# A nanobody against the RCK domain of YugO

The target was the N-terminal RCK domain of YugO, a putative potassium channel protein from Bacillus subtilis.

Target sequence: RDHIILIGWNEKTNRLLKDLQLAAPSKTVVLIDESLTEGPLIENVHFIRGHAADDGTLKRANITEAESVMITADQYKSETDADMLSVLTLLSVKGLNPLAYCIVEILTDRFVTNAERAGANQIIG

Starting nanobody, numbered sequentially like the target: DVQLVESGGGLVQPGGSLRLSCAASGRLLPNYDIGWFRQAPGKEREFIGAILGLYGSTYYALSEKGRFTISRDNSKNTLYLQMNSLRPEDTAVYYCAALFFILVPDKSVFYWGQGTLVTVSS

Predicted starting complex, target first:
């Protein structure tokens, strides 16, 4: 309980997981990625394959008990499409757990306001 | 181990400016964040903003209104807080901190500096 959900497997989430192992080794992390078939072999990191905007995927990640959620931009989409997906995912997360602390990567200025209105606690990018 | 040493605090008149420095040394995590907090007398510590290690960009607490600017000198391993248009309510001990942005702010700090006092008074 009080776990972190990371959405998207990429270079940035890989680096973040390594840093968390050093700084907070007991923190449980759930990684969600749609295309990755096997998760990283890292202690206290659990992998769920699925689409992060899907309620079923989020429920499997135990979204109602999550402390924070980081949504990273889909590196295989255009910046606009990635931001649209990120805002959709944020809406799904906040719909299931309005209290979750949400960090959202937004690549274009156009979608910053949308992410704020959807409930992002921090916007990075 | 990480050591964070703040400097540059002191007495300043209302409307004035002050630049705080945070010298970082020791063993540093590759992508940790460094930021600033403050604690006014009788109040809880308040997050000001941070430079993200992973993204290289700066973010500020939503309550900040653009009077404070965070910058970094990588050649000196030094973080700065530029404070402009200072007001008496900015009187506080200012802390440099090492943290992770993904954790809730009050649970995110794993190294605190000793703090430097800023007093804004006539």
């Amino acid at each position: 309980r009080d776990h972190i959900i990371l959405i998207g497997w990429n270079e940035k989430t890989n680096r973040l997981l390594k840093d968390l192992q050093l700084a907070a080794p007991s923190k449980t992390v759930v990684l969600i990625d749609e295309s990755l078939t096997e998760g990283p072999l890292i202690e206290n990191v659990h992998f769920i394959r699925g689409h992060a905007a899907d309620d079923g995927t989020l429920k499997r990640a135990n979204i109602t008990e999550a402390e924070s959620v980081m949504i990273t931009a889909d590196q295989y989409k255009s910046e606009t499409d990635a931001d649209m997906l990120s805002v959709l995912t944020l809406l799904s997360v906040k719909g299931l757990n309005p209290l979750a602390y949400c960090i959202v990567e937004i690549l274009t200025d156009r979608f910053v306001t949308n992410a704020e209105r959807a409930g992002a606690n921090q916007i990075i990018g | 181990d990480v050591q964070l040493v703040e400097s540059g605090g002191g007495l300043v008149q209302p409307g004035g400016s002050l630049r705080l420095s945070c010298a970082a040394s020791g063993r540093l995590l590759p992508n940790y964040d460094i930021g600033w907090f403050r604690q006014a007398p009788g109040k809880e510590r308040e997050f000001i903003g941070a430079i993200l290690g992973l993204y290289g960009s700066t973010y500020y607490a939503l309550s900040e209104k653009g009077r404070f600017t965070i910058s970094r000198d990588n050649s000196k391993n030094t973080l700065y807080l530029q404070m402009n248009s200072l007001r008496p309510e900015d009187t506080a001990v200012y802390y440099c901190a090492a943290l992770f942005f993904i954790l809730v702010p009050d649970k995110s700090v794993f190294y605190w500096g000793q703090g430097t006092l800023v007093t804004v008074s006539s």

All structures were computed, as was every verdict on whether binding rose, fell or held steady; nothing was measured.

## CDR2 and CDR3 at opposite edges of the site

Step 1 combined L54→V in the nanobody's CDR2 with V104→P in its CDR3, and the variant scored above the starting design. L54 had rested against the target's helical residues K12 and R15, whereas the shorter valine found no lasting partner. P104 kept the contacts that valine had made with target E67 and Y101. Elsewhere, binder N31 lost its hydrogen bond to target D19. Proline may have helped by stiffening CDR3, but the contacts did not explain the gain, and neither substitution was tested alone. Both were kept, and this variant became the current lead.

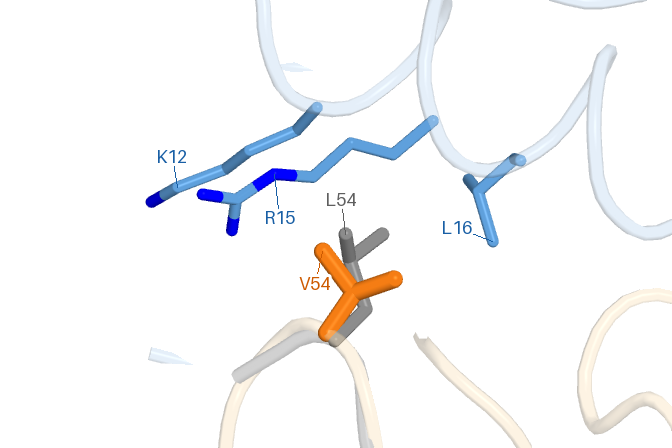
L54→V beside target K12, R15 and L16, with the old side chain in gray, the new one in orange and target residues in blue. Only one of the repeated predictions is pictured each time, with dashes for its possible hydrogen bonds; only those that persist from model to model count as bonds in the text.

## CDR1 and the aromatic residues of CDR2 and CDR3

In step 2, the CDR1 substitutions L29→K and N31→Y were together predicted to be neutral. Neither original residue had a persistent contact in the current lead. K29 likewise stayed free, while Y31 lay across D19, L22 and A23 of the target helix. The nanobody shifted, and its I102 exchanged target M70 for L20, so the new aromatic contact may have been offset by changes elsewhere. The current lead was retained.

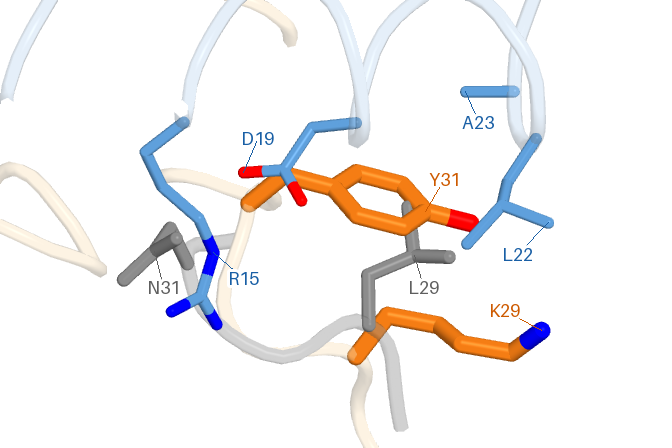
N31→Y and L29→K with target R15, D19, L22 and A23.

Step 3 made a single CDR1 substitution, P30→H, which ranked lower than the current lead. The proline had only grazed target L22, yet with histidine the nanobody could not be placed reliably. So small a contact hardly accounted for the decline; the bulkier ring may have fitted poorly or altered the loop. Proline was kept.

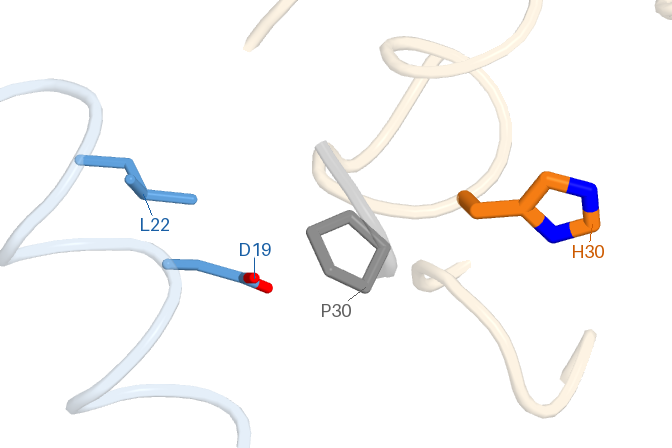
P30→H near target D19 and L22.

Step 4 paired Y55→M in CDR2 with F101→S in CDR3 and was strongly disfavored by the calculation. Y55 had no stable contact in the current lead, but F101 covered I103 and I124 on the target's strands. The variant gave no dependable model of the complex and was dropped. A small polar serine would be a poor cover for two isoleucines, although the loss of the tyrosine may also have mattered.

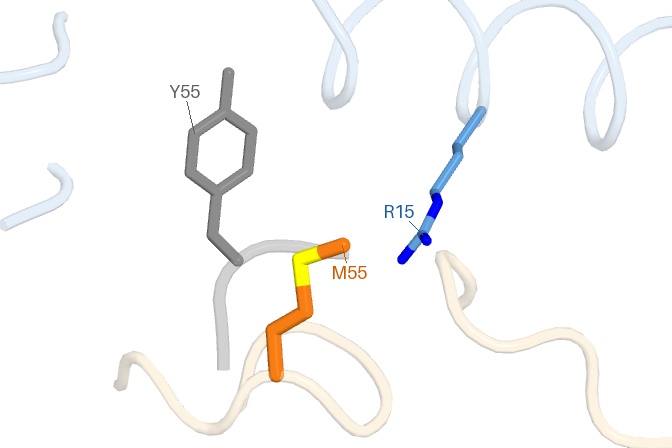
Y55→M near target R15, with the old binder superimposed on the new pose.

With P30→S and N31→R in CDR1, step 5 scored about level with the current lead. Where there had been only a glancing contact between P30 and target L22, both new residues formed backbone hydrogen bonds to target R15. Binder K65 also gained a salt bridge to target E116. Exposed polar bonds compete with water, which may be why they brought no net benefit. Neither substitution was retained, but the result suggested that step 3 reflected a difficulty with histidine more than a need for proline.

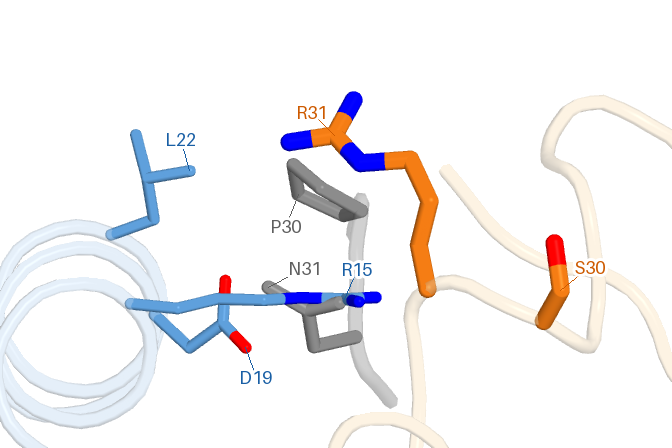
N31→R and P30→S alongside target R15, D19 and L22.

Step 6 introduced V54→Y in CDR2 and F100→Y in CDR3, and the design ranked far lower. Beforehand, V54 had lacked a regular partner and F100 had leaned on target A23; afterwards, the binding arrangement was too uncertain to interpret. A large ring at position 54 might have crowded the helix, or the added hydroxyl at position 100 might have been awkward to bury. The pair was discarded.

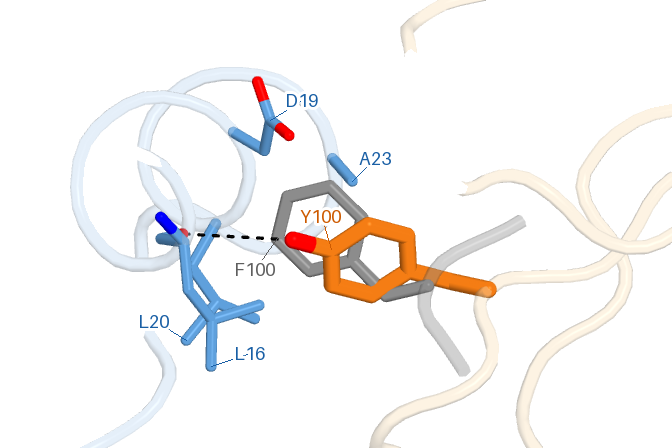
F100→Y with target L16, D19, L20 and A23.

## The target helix and its surroundings

In step 7, G53→S was made alone in CDR2, and the modelled interface improved greatly. Glycine had made no sustained contact, and serine only brushed target R15 and D19. The nanobody settled differently, however: its N31 regained the hydrogen bond to target D19, and its Y32 met target A23. Serine allows fewer backbone conformations than glycine, so it plausibly acted by shaping CDR2 and seating the neighboring CDR1 against the helix. This variant became the current lead.

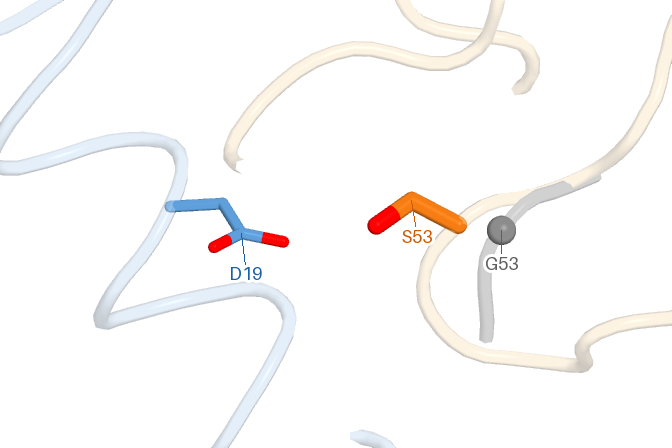
G53→S next to target D19.

Step 8, comprising N31→T in CDR1 and I102→L in CDR3, scored far below the current lead. T31 gave up the hydrogen bond to target D19 and merely skimmed A23. L102 preserved the contacts with target I4, L16 and M70 and the backbone hydrogen bond to S68, and it also reached L20. The nanobody moved, drawing its Y32 off target A23 and its V54 off target K12 and R15. That looser fit along the helix may have caused the decline, though the two substitutions could not be separated. Neither was adopted here.

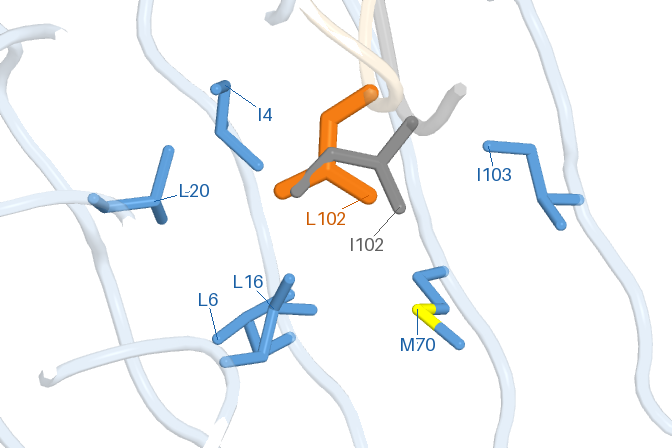
I102→L among target I4, L6, L16, L20, M70 and I103.

Step 9 tested F100→S and F110→H in CDR3, which left the ranking essentially unchanged. F100 had spanned target D19, L20 and A23, while serine made only light contact with the last two. At position 110, histidine replaced a contact with target A24 by one with A23, including a hydrogen bond to its backbone. The ring at position 100 thus appeared dispensable in this combination, perhaps because the new contacts compensated. The current lead kept both phenylalanines.

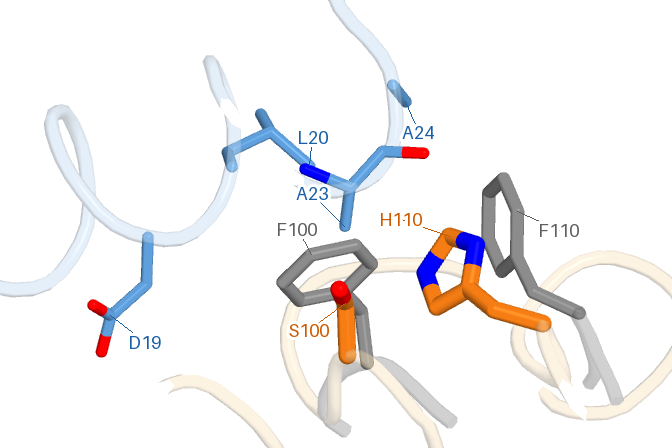
F100→S and F110→H facing target D19, L20, A23 and A24.

The calculation was indifferent to step 10, which joined L28→V in CDR1 to K107→H in CDR3. Valine lost the leucine's marginal contact with target L22. The salt bridge from K107 to target E67 became a hydrogen bond and close contact through histidine, apparently a comparable way of meeting this acidic loop residue. The substitutions were not carried forward.

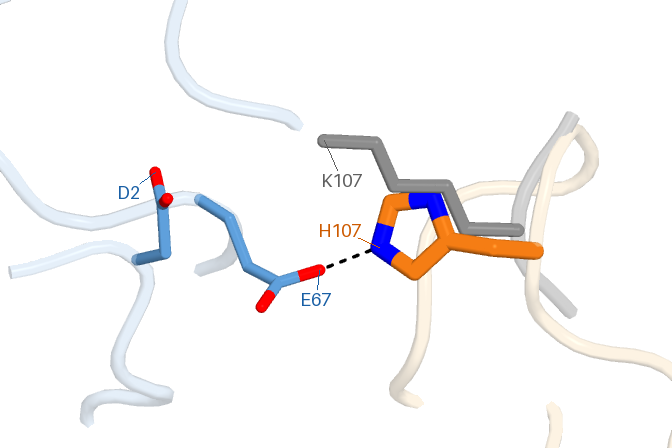
K107→H near target D2 and E67.

Step 11 combined N31→T in CDR1 with L52→S in CDR2 and ranked higher than the current lead. T31 stayed against target D19, though without the hydrogen bond, and S52 largely withdrew from target I124. Nearby, binder Y59 reached I124, while the framework gained a backbone hydrogen bond from Y60 to target Q122 and a contact from L62 to target N121. The smaller residue at position 52 may have let this flank approach the target's C-terminal strand. Both substitutions entered the current lead, showing that T31 was acceptable in some settings.

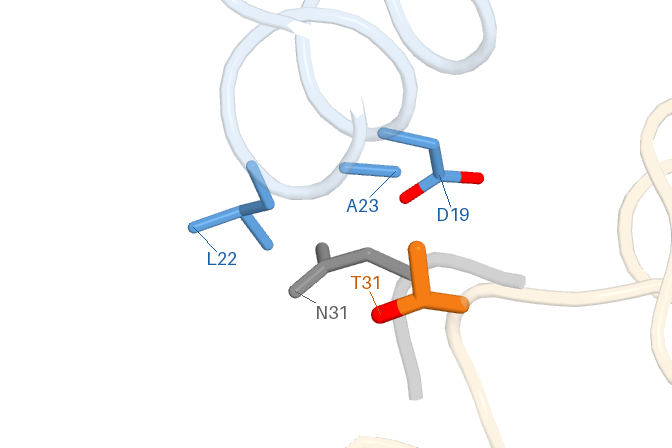
N31→T beside target D19, L22 and A23.

## The hydrophobic groove between helix and strands

In step 12, V54→Q in CDR2 together with I102→L in CDR3 was predicted to be deleterious. Glutamine retained the contacts that valine by then made with target K12, R15 and L16, and added a hydrogen bond to the K12 backbone. Leucine kept the isoleucine's partners and added target L6. However, binder Y55 lost target M70, and binder F100 traded target A23 for L16. The local gains may have come at the expense of neighboring residues, and the pair was set aside.

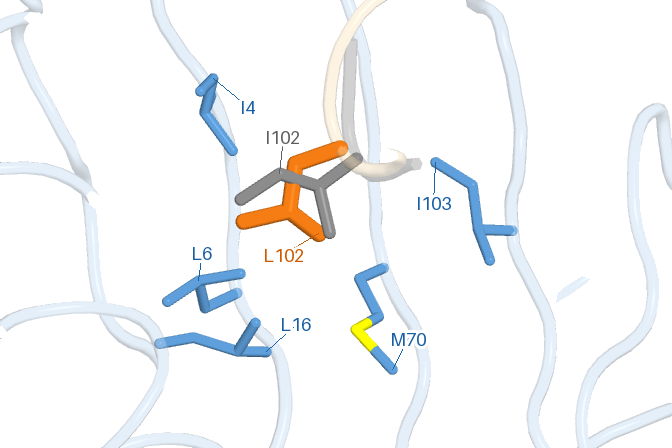
I102→L surrounded by target I4, L6, L16, M70 and I103.

Step 13 placed I102→L and P104→I in CDR3, and the modelled interface deteriorated sharply. L102 touched target L16, M70 and I103 but lost I4 and the backbone hydrogen bond to S68. I104 stayed with target E67 but left Y101, and binder Y60 lost its bond to target Q122. Changing the branching at position 102 while removing proline's constraint probably unseated the loop. The current lead stood. All three variants containing L102 had ranked lower, which implicated leucine without isolating it.

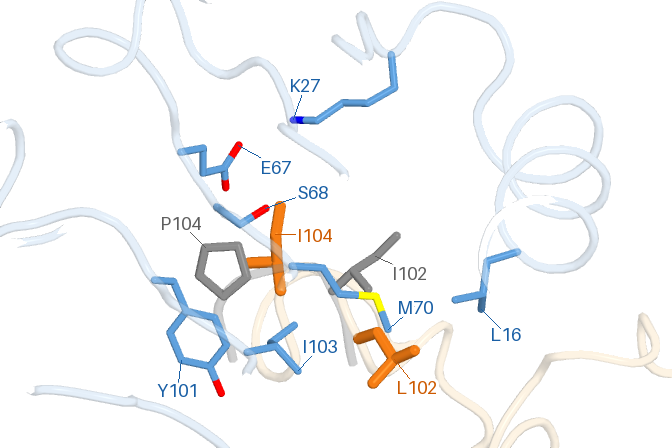
I102→L and P104→I with target L16, E67, S68, M70, Y101 and I103.

Step 14, T58→P in CDR2 with F101→I in CDR3, was slightly favored. P58 came just within reach of target I124, where threonine had made no consistent contact. I101 retained target M70, I103 and I124 while releasing L16, and the adjacent binder I102 gained target L20. Unlike the serine of step 4, isoleucine preserved a nonpolar cover for the strands, suggesting that hydrophobicity mattered more here than an aromatic ring. Both substitutions passed into the current lead.

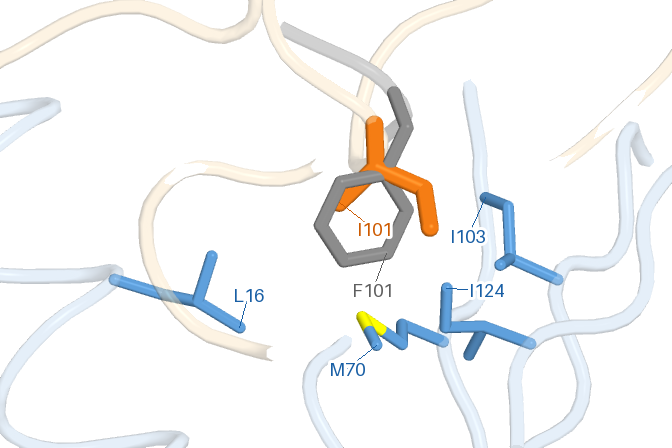
F101→I against target L16, M70, I103 and I124.

## The rims of the groove

For step 15, the CDR3 substitutions L103→N and K107→R were predicted to be neutral overall. Leucine's contact with target I4 gave way to faint contacts between asparagine and target I4, E67, S68 and Y101. Arginine formed a salt bridge with E67, which the lysine by then scarcely reached. The polar gain may have balanced the nonpolar loss, and the current lead was unchanged.

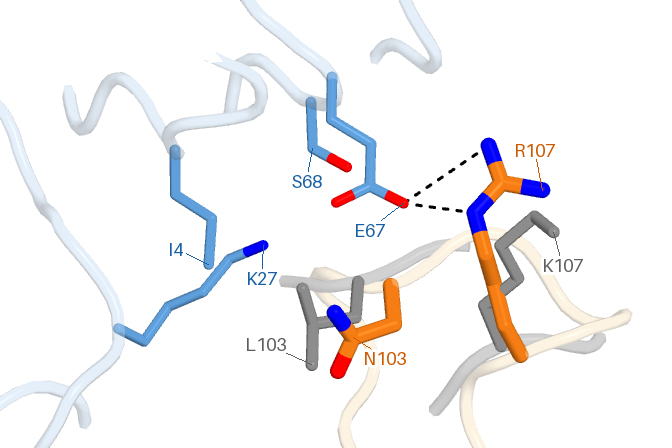
L103→N and K107→R near target I4, K27, E67 and S68.

Step 16 brought together T31→Y in CDR1 and P105→M in CDR3, and scored far below the current lead. T31 had lain against target D19 and L22, and P105 against target Y101; the variant had no trustworthy placement and was rejected. Tyrosine at position 31 had been tolerated in step 2, which cast suspicion on the loss of proline, although that earlier nanobody differed at several positions.

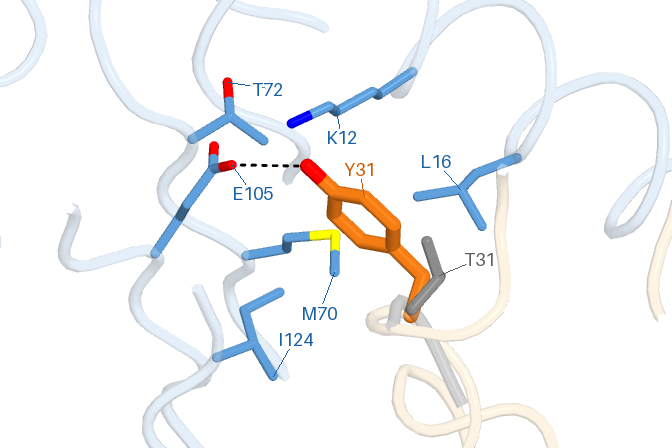
T31→Y with target K12, L16, M70, T72, E105 and I124, the old binder overlaid on the new pose.

## The interface as a whole

The best design overall came from step 14. It carried N31→T, L52→S, G53→S, L54→V, T58→P, F101→I and V104→P, ranked far higher than the start, and had a confidently predicted interface.

Final sequence: DVQLVESGGGLVQPGGSLRLSCAASGRLLPTYDIGWFRQAPGKEREFIGAISSVYGSPYYALSEKGRFTISRDNSKNTLYLQMNSLRPEDTAVYYCAALFIILPPDKSVFYWGQGTLVTVSS

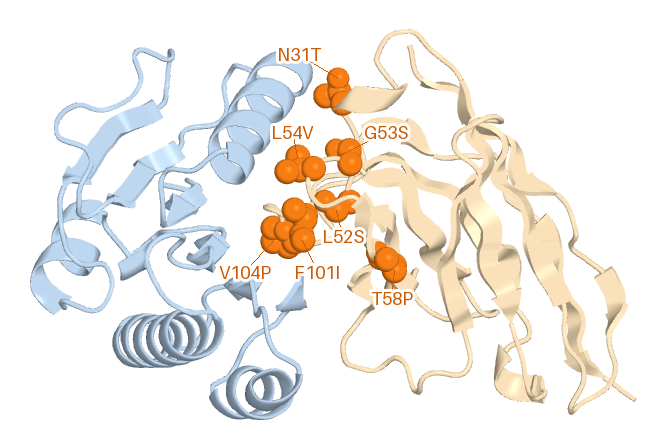
The whole final complex, with the target in pale blue, the binder in pale orange and side chains that differ from the start as orange spheres.

The predictions favored a hydrophobic CDR3 lodged between the target's helix and strands. Binder I101 covered target M70, I103 and I124, and phenylalanine also served there. Binder I102 met target I4, L16, L20 and M70 while forming a backbone hydrogen bond to S68. Prolines at binder positions 104 and 105 lay against target Y101.

Along the helix, the clearest preference was for serine over glycine at binder position 53, the only gain traced to a single substitution. Compact side chains suited binder positions 31 and 54, facing target D19 and L22, and K12, R15 and L16, respectively, while binder Y32, F100 and F110 surrounded target A23. On the strand side, binder Y55 hydrogen-bonded to target E105, and a small residue at binder position 52 accompanied the approach of Y59, Y60 and L62 to the target's C-terminal segment.

The calculation disfavored histidine at binder position 30 and every combination containing L102. It also strongly disfavored the pairs M55 with S101, Y54 with Y100, and Y31 with M105. Variants that added hydrogen bonds or salt bridges at the rim generally ranked no higher, so the predicted advantage appeared to lie in loop shape and a well-fitted nonpolar core.